The target was the AbiEi antitoxin C-terminal domain-containing protein from Rhodococcus.

Target sequence: MDETRESDLRERALRERAGVQDGYFTAGQARSCGYSAEEMADAVVAGSWSQPDPGLFRLAPWRSGDLDDVARCCVRLDGAVVSHQSAAELHGLGHLHPSFLHVTASEEAHLRLDRVAVHHHDLGAGDTEHTGAFRITTPLRTVLDLAEGGVSQWVLDEVVGDGLAIGRLDRDELQAGSDGSTPRVRQRVRRALSAWA

Starting antibody Fv, numbered sequentially along each chain: VH: EVQLVQSGGGLVKPGGSLRLSCAASGIFDFLRIMSWVRQAPGKGLEWVSVIEDDGTTYYADSVKGRFTISRDNSKNTLYLQMNSLRAEDTAVYYCARHKGYRSRRTGFSYWGQGTLVTVSS VL: DIQMTQSPSSLSASVGDRVTITCRASQSIKNFLNWYQQKPGKAPKLLIYAARRRYSGVPSRFSGSGSETEFTLTISSLHPDDFATYYCQQSTLDSPPTFGQGTKVEIK

Structure prediction before any mutation:
Amino acid sequence: MDETRESDLRERALRERAGVQDGYFTAGQARSCGYSAEEMADAVVAGSWSQPDPGLFRLAPWRSGDLDDVARCCVRLDGAVVSHQSAAELHGLGHLHPSFLHVTASEEAHLRLDRVAVHHHDLGAGDTEHTGAFRITTPLRTVLDLAEGGVSQWVLDEVVGDGLAIGRLDRDELQAGSDGSTPRVRQRVRRALSAWA
Amino acid sequence: EVQLVQSGGGLVKPGGSLRLSCAASGIFDFLRIMSWVRQAPGKGLEWVSVIEDDGTTYYADSVKGRFTISRDNSKNTLYLQMNSLRAEDTAVYYCARHKGYRSRRTGFSYWGQGTLVTVSS
Amino acid sequence: DIQMTQSPSSLSASVGDRVTITCRASQSIKNFLNWYQQKPGKAPKLLIYAARRRYSGVPSRFSGSGSETEFTLTISSLHPDDFATYYCQQSTLDSPPTFGQGTKVEIK
């Protein structure tokens, strides 16, 4: 396999990664695709990549998505997942209208960003879905997160009711998910399910 | 709050073309699932076209092959390219967005102000 | 190919009246039925979604009911602001949305 084919395979891998992150990627992600630190610097100098933040790159040119700032924040926070109030708003559940971007990130993500609320919690593959530009908690995980948090019961009732009405939430899955949670979460979800009847 | 501001209407002869625009603004101003809905003078609402979150497009039979829905996410702008216009295409055209980014089950929660298209000799 | 039929096509009513508008689907649409209010020269406004859920800011005098093929919008006590045309619309997955022909509510 010649150098051109190796370069093509590497570039394809990077485009696939960047393509699900609105063109953004980290130095670590580029290394995983086979780029050296020198090759990354060369790509920036050549203009095939831009570097909007320290340790953060973007393919150039890139046609920005409609939630560009969200994708950038998620990549900067080491693959953070949109969650809580922001996930509910994007799923169209309730009428929260959050003023902060809420994300869930690993305990190791310590970067602080203006108007971003970072929650620390482990998420499994079944807890998230992909929007095309970033990951978001599923409607079920979103309800469990809100029930654990400080939103009022009225807000939780509205989120659950909307999810059930449009078929994005399932009663049995909500009960099963809440049964695996704290007593507070279980109680709040059971109340929201009772209000739906 | 999301606002949808429309432009691009007017008077055009049969067989002519127009492009309608619909720009979104506000926090969470995404355009993932957007539709065009029209209303002929004195008549009811008729759905025209939708563009899905993955870019898949659908059209009413009355406009298929003549109209093209598209969007430019970098400008938060939805477009309707209307070709081979006919007198029966005369209507107020609304852009509309569903609640949430992936569900058409929630109805049209946001509407543009409407743009009049008149197709007349 | 889901037809939505509204009745009546128009009605005259006085402030304070109870108003009922019906919408029938040509096949089951479960609870995926929306109601809109439209005033002359204005864009429609969403009132009710998923057959019975009021949209944000919609007064409690508006209510929706029904499922499968038969749906009702009720205005319990008509206000001056409620004189408008009302549309039902089905929103099932993988089907083009379709609207009823409209019901004009006029002042007597």

All structures here were modelled, and every effect on binding is a prediction drawn from them rather than a measurement.

## Mutant 1: light 31 and 52

The first mutant combined light Asn31Val in CDR-L1 with light Arg52Leu in CDR-L2. Asn31 had hydrogen-bonded to the backbone of target Ala165, while Arg52 only grazed target Trp196 and Ala197.

Predicted binding was reduced, and the starting design remained the parent sequence. The complex could not be modelled with confidence, so the new contacts were unknown. A valine side chain cannot form hydrogen bonds, which may have mattered, but either substitution could have been responsible.

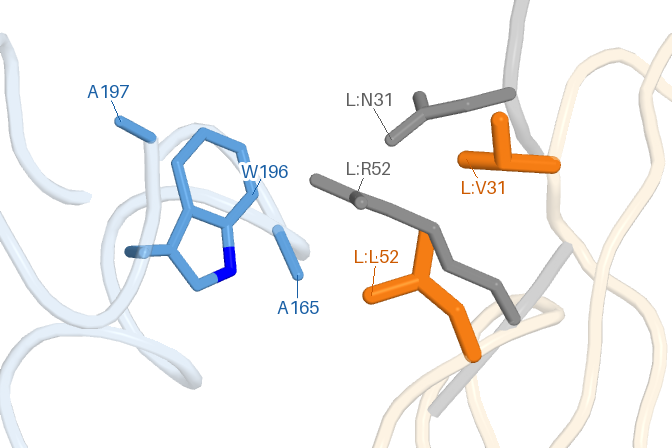
Light Asn31Val and Arg52Leu are shown near target Ala165, Trp196 and Ala197, with old side chains gray, new ones orange and target residues blue. The close-ups each come from a single predicted structure, whose polar contacts are dashed; the description keeps to bonds found in a majority of the models.

## Mutant 2: heavy 32

Heavy Arg32Tyr changed a CDR-H1 residue that had formed a salt bridge with target Asp66.

Predicted binding was greatly improved, and this mutant became the parent sequence. Tyr32 packed against target Leu90, as did heavy Leu31. Heavy Phe28 left target Pro98 and gained Val70 and Phe134, while heavy Phe30 lost target Asp66 and Leu90. The aromatic ring probably helped the loop settle onto this hydrophobic patch. Burying nonpolar surface can be worth more than a salt bridge, whose partners are also well satisfied by water.

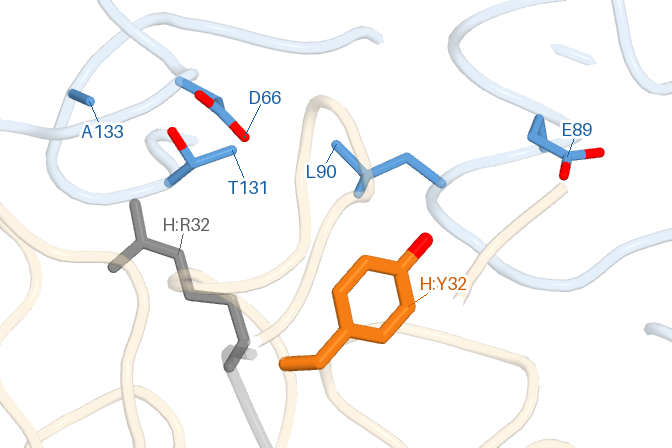
Heavy Arg32Tyr is shown with target Asp66, Glu89, Leu90, Thr131 and Ala133.

## Mutant 3: heavy 26 and 110

Heavy Gly26Val in CDR-H1 was paired with heavy Tyr110Met in CDR-H3. Gly26 had brushed target Asp66, and Tyr110 had brushed target His97.

The pair reduced predicted binding and was dropped. Neither new residue held a consistent target contact. Light Arg53 gained packing on target Ala165 but lost its hydrogen bond to the Glu158 backbone. Heavy Phe28 lost target Phe134, and light Phe32 lost target Ile166. The cost may have been indirect, since glycine permits backbone shapes that valine resists.

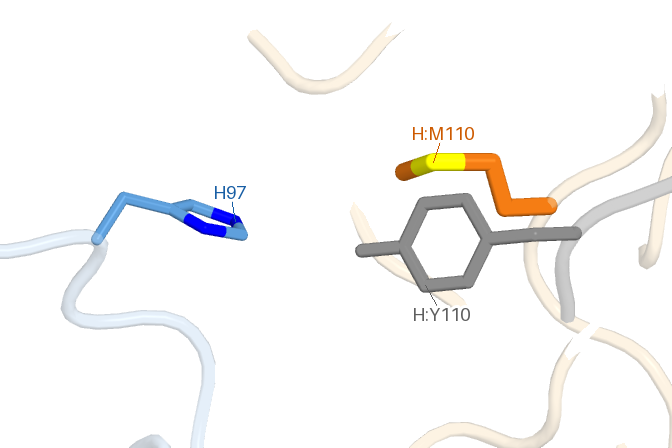
Heavy Tyr110Met is shown beside target His97.

## Mutant 4: heavy 29 and 30

Heavy Asp29Ser and Phe30Met altered neighbors in CDR-H1. Asp29 had made no lasting target contact, and Phe30 had rested on target Leu67.

With both in place, predicted binding was improved, giving a new parent sequence. Ser29 hydrogen-bonded to target Asp66 through both its backbone and its side chain. Met30 packed on Asp66 and also bonded to it through its backbone. Replacing a carboxylate with a hydroxyl plausibly eased the approach to this acidic residue, although the two substitutions were not tested apart.

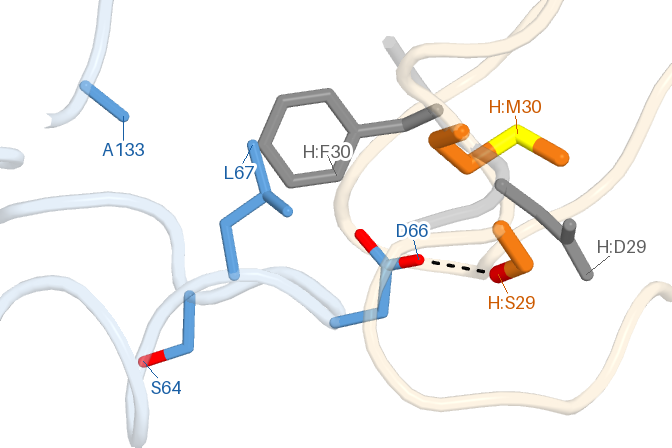
Heavy Asp29Ser and Phe30Met are shown with target Ser64, Asp66, Leu67 and Ala133.

## Mutant 5: heavy 102

In CDR-H3, heavy Arg102Leu replaced a side chain that had made a salt bridge with target Glu129 and a hydrogen bond to the His130 backbone.

This substitution reduced predicted binding, so the parent sequence kept arginine. Leu102 barely reached target Glu129 and Arg168, and heavy Leu31 lost target Phe134. Leucine has neither charge nor side-chain donors, so it probably offered this polar site little in exchange.

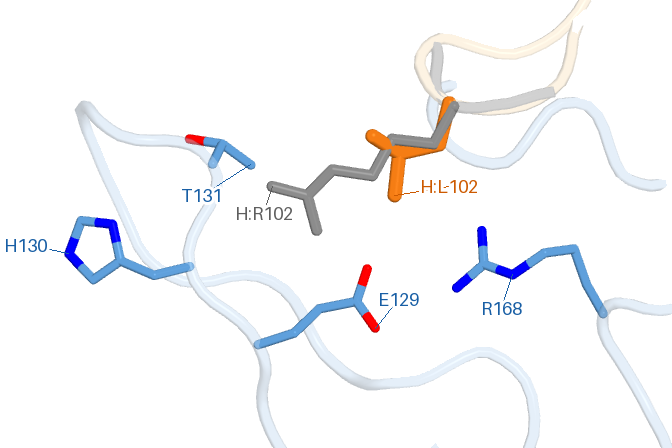
Heavy Arg102Leu is shown with target Glu129, His130, Thr131 and Arg168.

## Mutant 6: heavy 104 and light 55

Heavy Arg104Phe in CDR-H3 came with light Tyr55Gln in CDR-L2. Arg104 had no regular partner on the target, whereas Tyr55 had packed on target His95.

Predicted binding was essentially unchanged, and the parent sequence stood. Phe104 found no partner either, and Gln55 only skimmed His95. The tyrosine's packing seemed dispensable, unless the two effects had cancelled.

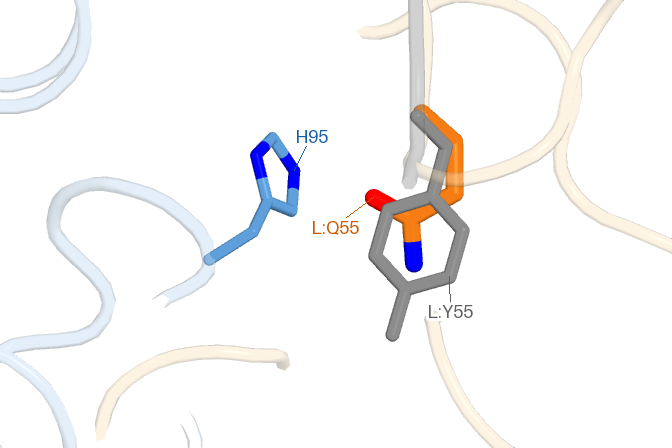
Light Tyr55Gln is shown next to target His95.

## Mutant 7: heavy 105 and light 55

Light Tyr55Gln was next combined with heavy Arg105Asn in CDR-H3. Tyr55 had lain against target His95, and Arg105 against target Ile166.

Here predicted binding was improved, and both substitutions entered the parent sequence. Asn105 kept the packing on Ile166 and added a hydrogen bond to its backbone. Gln55 again touched His95 only lightly, but light Tyr49 now packed on that histidine and hydrogen-bonded to it. The short amide of Asn105 may have suited the target backbone better than a long, flexible arginine. Mutant 6 pointed toward this reading, but Asn105 was never tested alone.

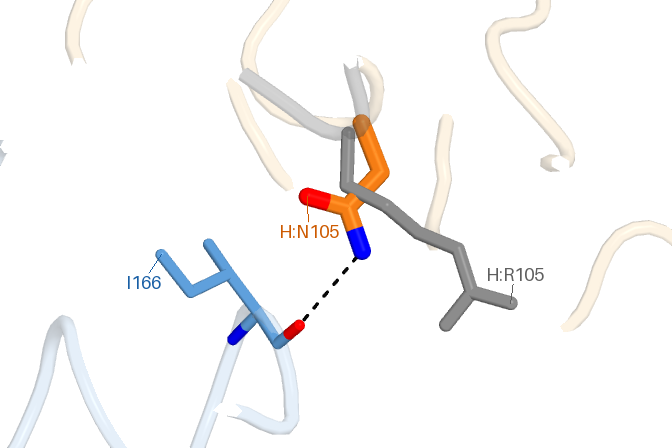
Heavy Arg105Asn is shown beside target Ile166.

## Mutant 8: heavy 30 and 102

This mutant carried heavy Met30Gln and Arg102Leu. In the current parent sequence, Met30 only grazed target Asp66, while Arg102 still held target Glu129 and the His130 backbone.

Predicted binding was sharply reduced, and neither substitution was kept. Leu102 made only glancing contact with target Leu90, His91 and Arg168. Gln30 packed on target Asp66 and Leu67, and light Gln55 bonded to target His95. However, heavy Phe28 lost target Phe134, heavy Leu31 lost target Thr131, and heavy Ser29 lost its backbone bond to Asp66. Removing the arginine probably hurt as it had in mutant 5, and the loosening of CDR-H1 may have added to the cost.

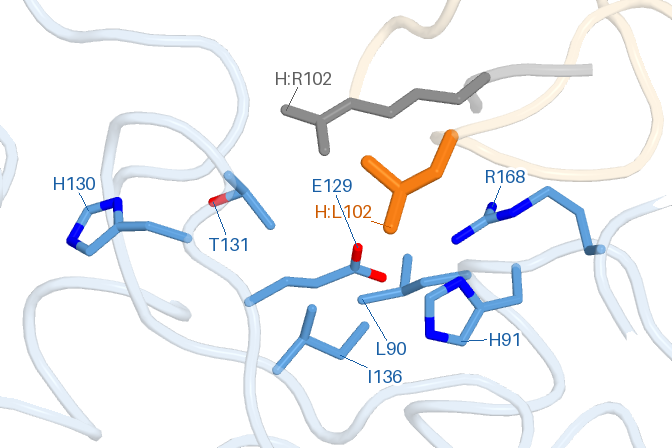
Heavy Arg102Leu is shown among target Leu90, His91, Glu129, His130, Thr131, Ile136 and Arg168.

## Mutant 9: light 52

Light Arg52Ser shortened a side chain that had just reached target Trp196.

The substitution left predicted binding about the same and was not adopted. Ser52 had no persistent target contact, and heavy Ser74 in the framework lost its packing on target Arg63. Both contacts appeared expendable. This shifted suspicion in mutant 1 toward light Asn31Val, although leucine at light 52 need not behave like serine.

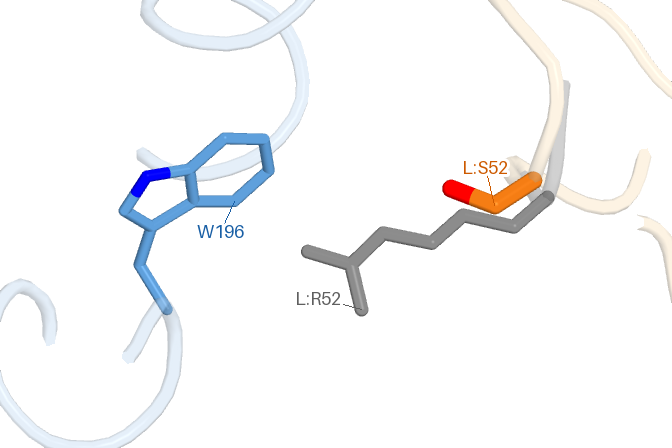
Light Arg52Ser is shown near target Trp196.

## Mutant 10: heavy 32 and light 52

Heavy Tyr32Asp was joined with light Arg52Ser. Tyr32 had packed on target Leu90, and Arg52 had brushed target Trp196.

Predicted binding was reduced, leaving the parent sequence in place. Neither new residue engaged the target consistently, and CDR-H1 shifted. Heavy Phe28 gained target Val82 and Ser86, and heavy Met30 gained target Phe134, but heavy Ser29 lost its bonds to target Asp66 and heavy Leu31 left target Leu67. Since Arg52Ser alone had been neutral, Tyr32Asp was the likely cause. Aspartate could not cover Leu90 as the ring had, and it brought negative charge toward an acidic region.

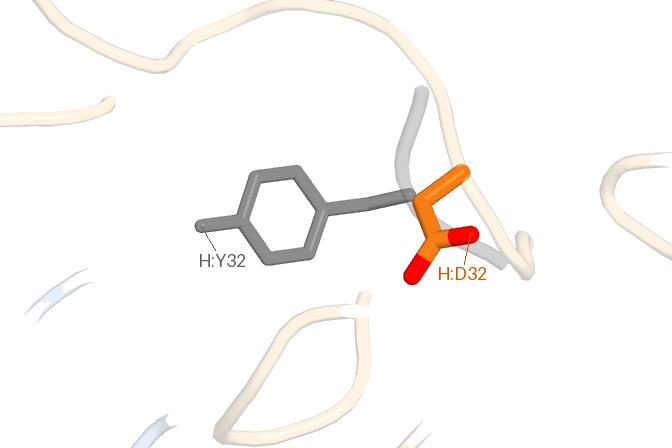
Heavy Tyr32Asp is shown with the old binder laid onto the new pose and no target residue close enough to draw.

## Mutant 11: heavy 104

Heavy Arg104Phe was now tested alone, with Arg104 still lacking a stable target contact.

Again predicted binding was unchanged, and the arginine stayed. Phe104 made no lasting contact. Heavy Ser103 gained a hydrogen bond to the target His91 backbone, while heavy Ser74 lost target Arg63. With nothing on the target to pack against, the ring presumably had little to add.

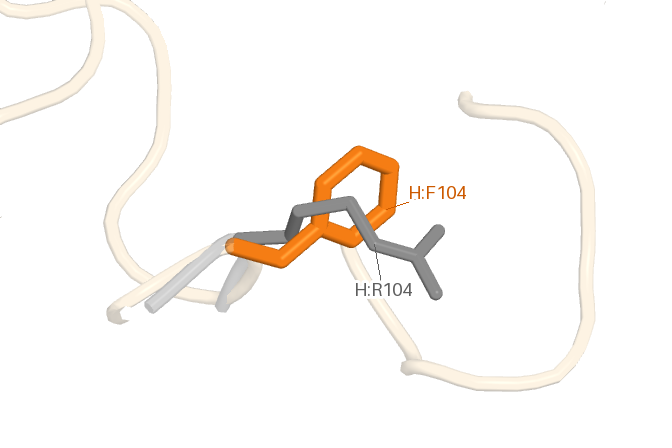
Heavy Arg104Phe is shown with no target residue near enough to draw.

## Mutant 12: heavy 31 and light 49

Heavy Leu31Val in CDR-H1 accompanied the framework substitution light Tyr49Lys. Leu31 had nestled among target Leu67, Leu90, Thr131 and Phe134. Tyr49 had packed on and hydrogen-bonded to target His95 and Asp162.

Together they reduced predicted binding and were discarded. The shorter Val31 reached only Leu90 and Phe134. Lys49 formed a salt bridge with Asp162 and packed on target Ile166, but gave up His95. Heavy Lys99 lost its bond to the target Gly92 backbone, and heavy Arg102 came close to the like-charged target Arg168. The new salt bridge apparently did not repay these losses, though the blame could not be divided between the substitutions.

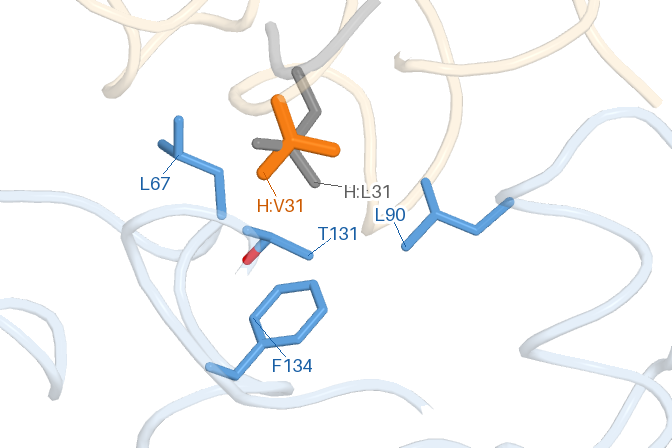
Heavy Leu31Val is shown with target Leu67, Leu90, Thr131 and Phe134.

## Mutant 13: light 56

Light Ser56Gln lengthened a CDR-L2 residue that had packed on target His95.

Predicted binding was effectively unchanged, so serine was retained. Gln56 kept the packing and added a hydrogen bond to target His97, but light Tyr49 lost its hold on His95. The gain and loss may have offset each other.

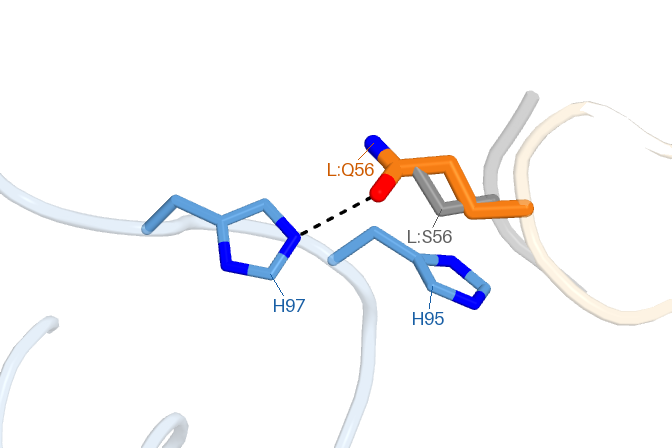
Light Ser56Gln is shown with target His95 and His97.

## Mutant 14: heavy 26 and light 31

Heavy Gly26Leu was combined with light Asn31Arg. Gly26 had grazed target Asp66, and Asn31 had bonded to the target Ala165 backbone.

For this pair, predicted binding was reduced, and the parent sequence was kept. Arg31 preserved the hydrogen bond and added packing on Ala165, while Leu26 still barely met Asp66. Heavy Asn73 and Ser74 gained contacts with target Asp66 and Ser64, respectively. However, heavy Ser29 lost its side-chain bond to Asp66, and heavy Leu31 lost target Leu90 and Phe134. As in mutant 3, replacing the glycine may have disturbed CDR-H1, but neither mutant isolated that effect.

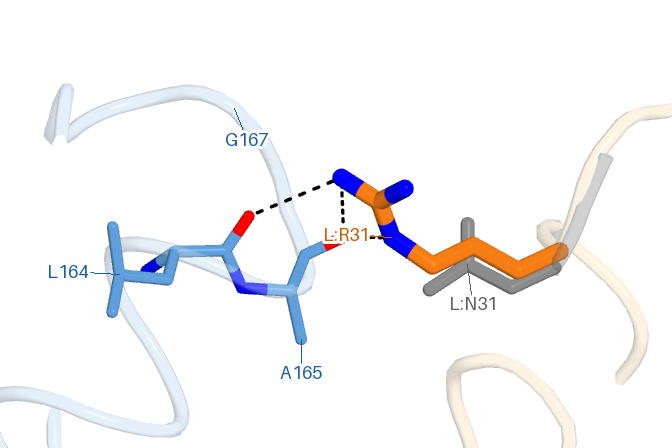
Light Asn31Arg is shown with target Leu164, Ala165 and Gly167.

## The resulting design

The best design was mutant 7, carrying heavy Asp29Ser, Phe30Met, Arg32Tyr and Arg105Asn together with light Tyr55Gln. Its interface was modelled with confidence, and its predicted binding was greatly improved over the start.

Final sequence: VH: EVQLVQSGGGLVKPGGSLRLSCAASGIFSMLYIMSWVRQAPGKGLEWVSVIEDDGTTYYADSVKGRFTISRDNSKNTLYLQMNSLRAEDTAVYYCARHKGYRSRNTGFSYWGQGTLVTVSS VL: DIQMTQSPSSLSASVGDRVTITCRASQSIKNFLNWYQQKPGKAPKLLIYAARRRQSGVPSRFSGSGSETEFTLTISSLHPDDFATYYCQQSTLDSPPTFGQGTKVEIK

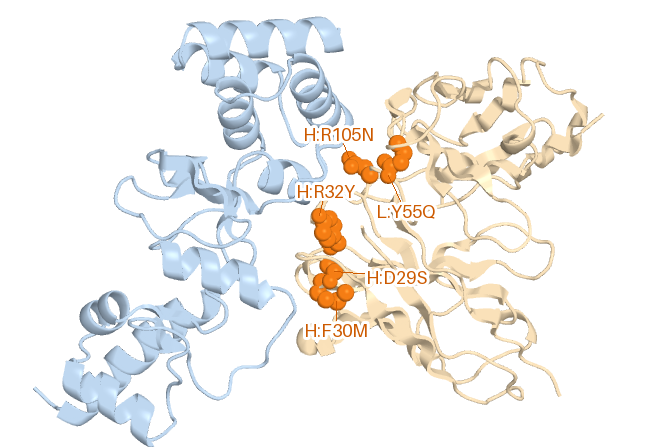
The whole final complex is shown with the target pale blue, the binder pale orange and side chains that differ from the start as orange spheres.

The predictions favored hydrophobic side chains over target Leu67, Val70, Leu90 and Phe134, supplied by heavy Phe28, Leu31 and especially Tyr32. Beside that patch, target Asp66 was well served by a small hydrogen-bonding residue, heavy Ser29.

In CDR-H3, they favored arginine at heavy 102 for target Glu129 and the His130 backbone, and an amide at heavy 105 appeared to suit target Ile166. Heavy Tyr101 on target Leu90, His91 and Glu129, and heavy Lys99 on target Gly92, Gly94 and Asp162, were central but never varied. On the light chain, the best model placed Tyr49 on target His95 and Asp162, Arg53 on target Glu158 and Asp162, and Asn31 on the target Ala165 backbone.

The predictions argued against charge at heavy 32 and leucine at heavy 102. Less firmly, because these came only in pairs, they disfavored bulk at heavy 26, valine at heavy or light 31, and lysine at light 49. The substitutions tested alone at heavy 104, light 52 and light 56 offered no predicted gain.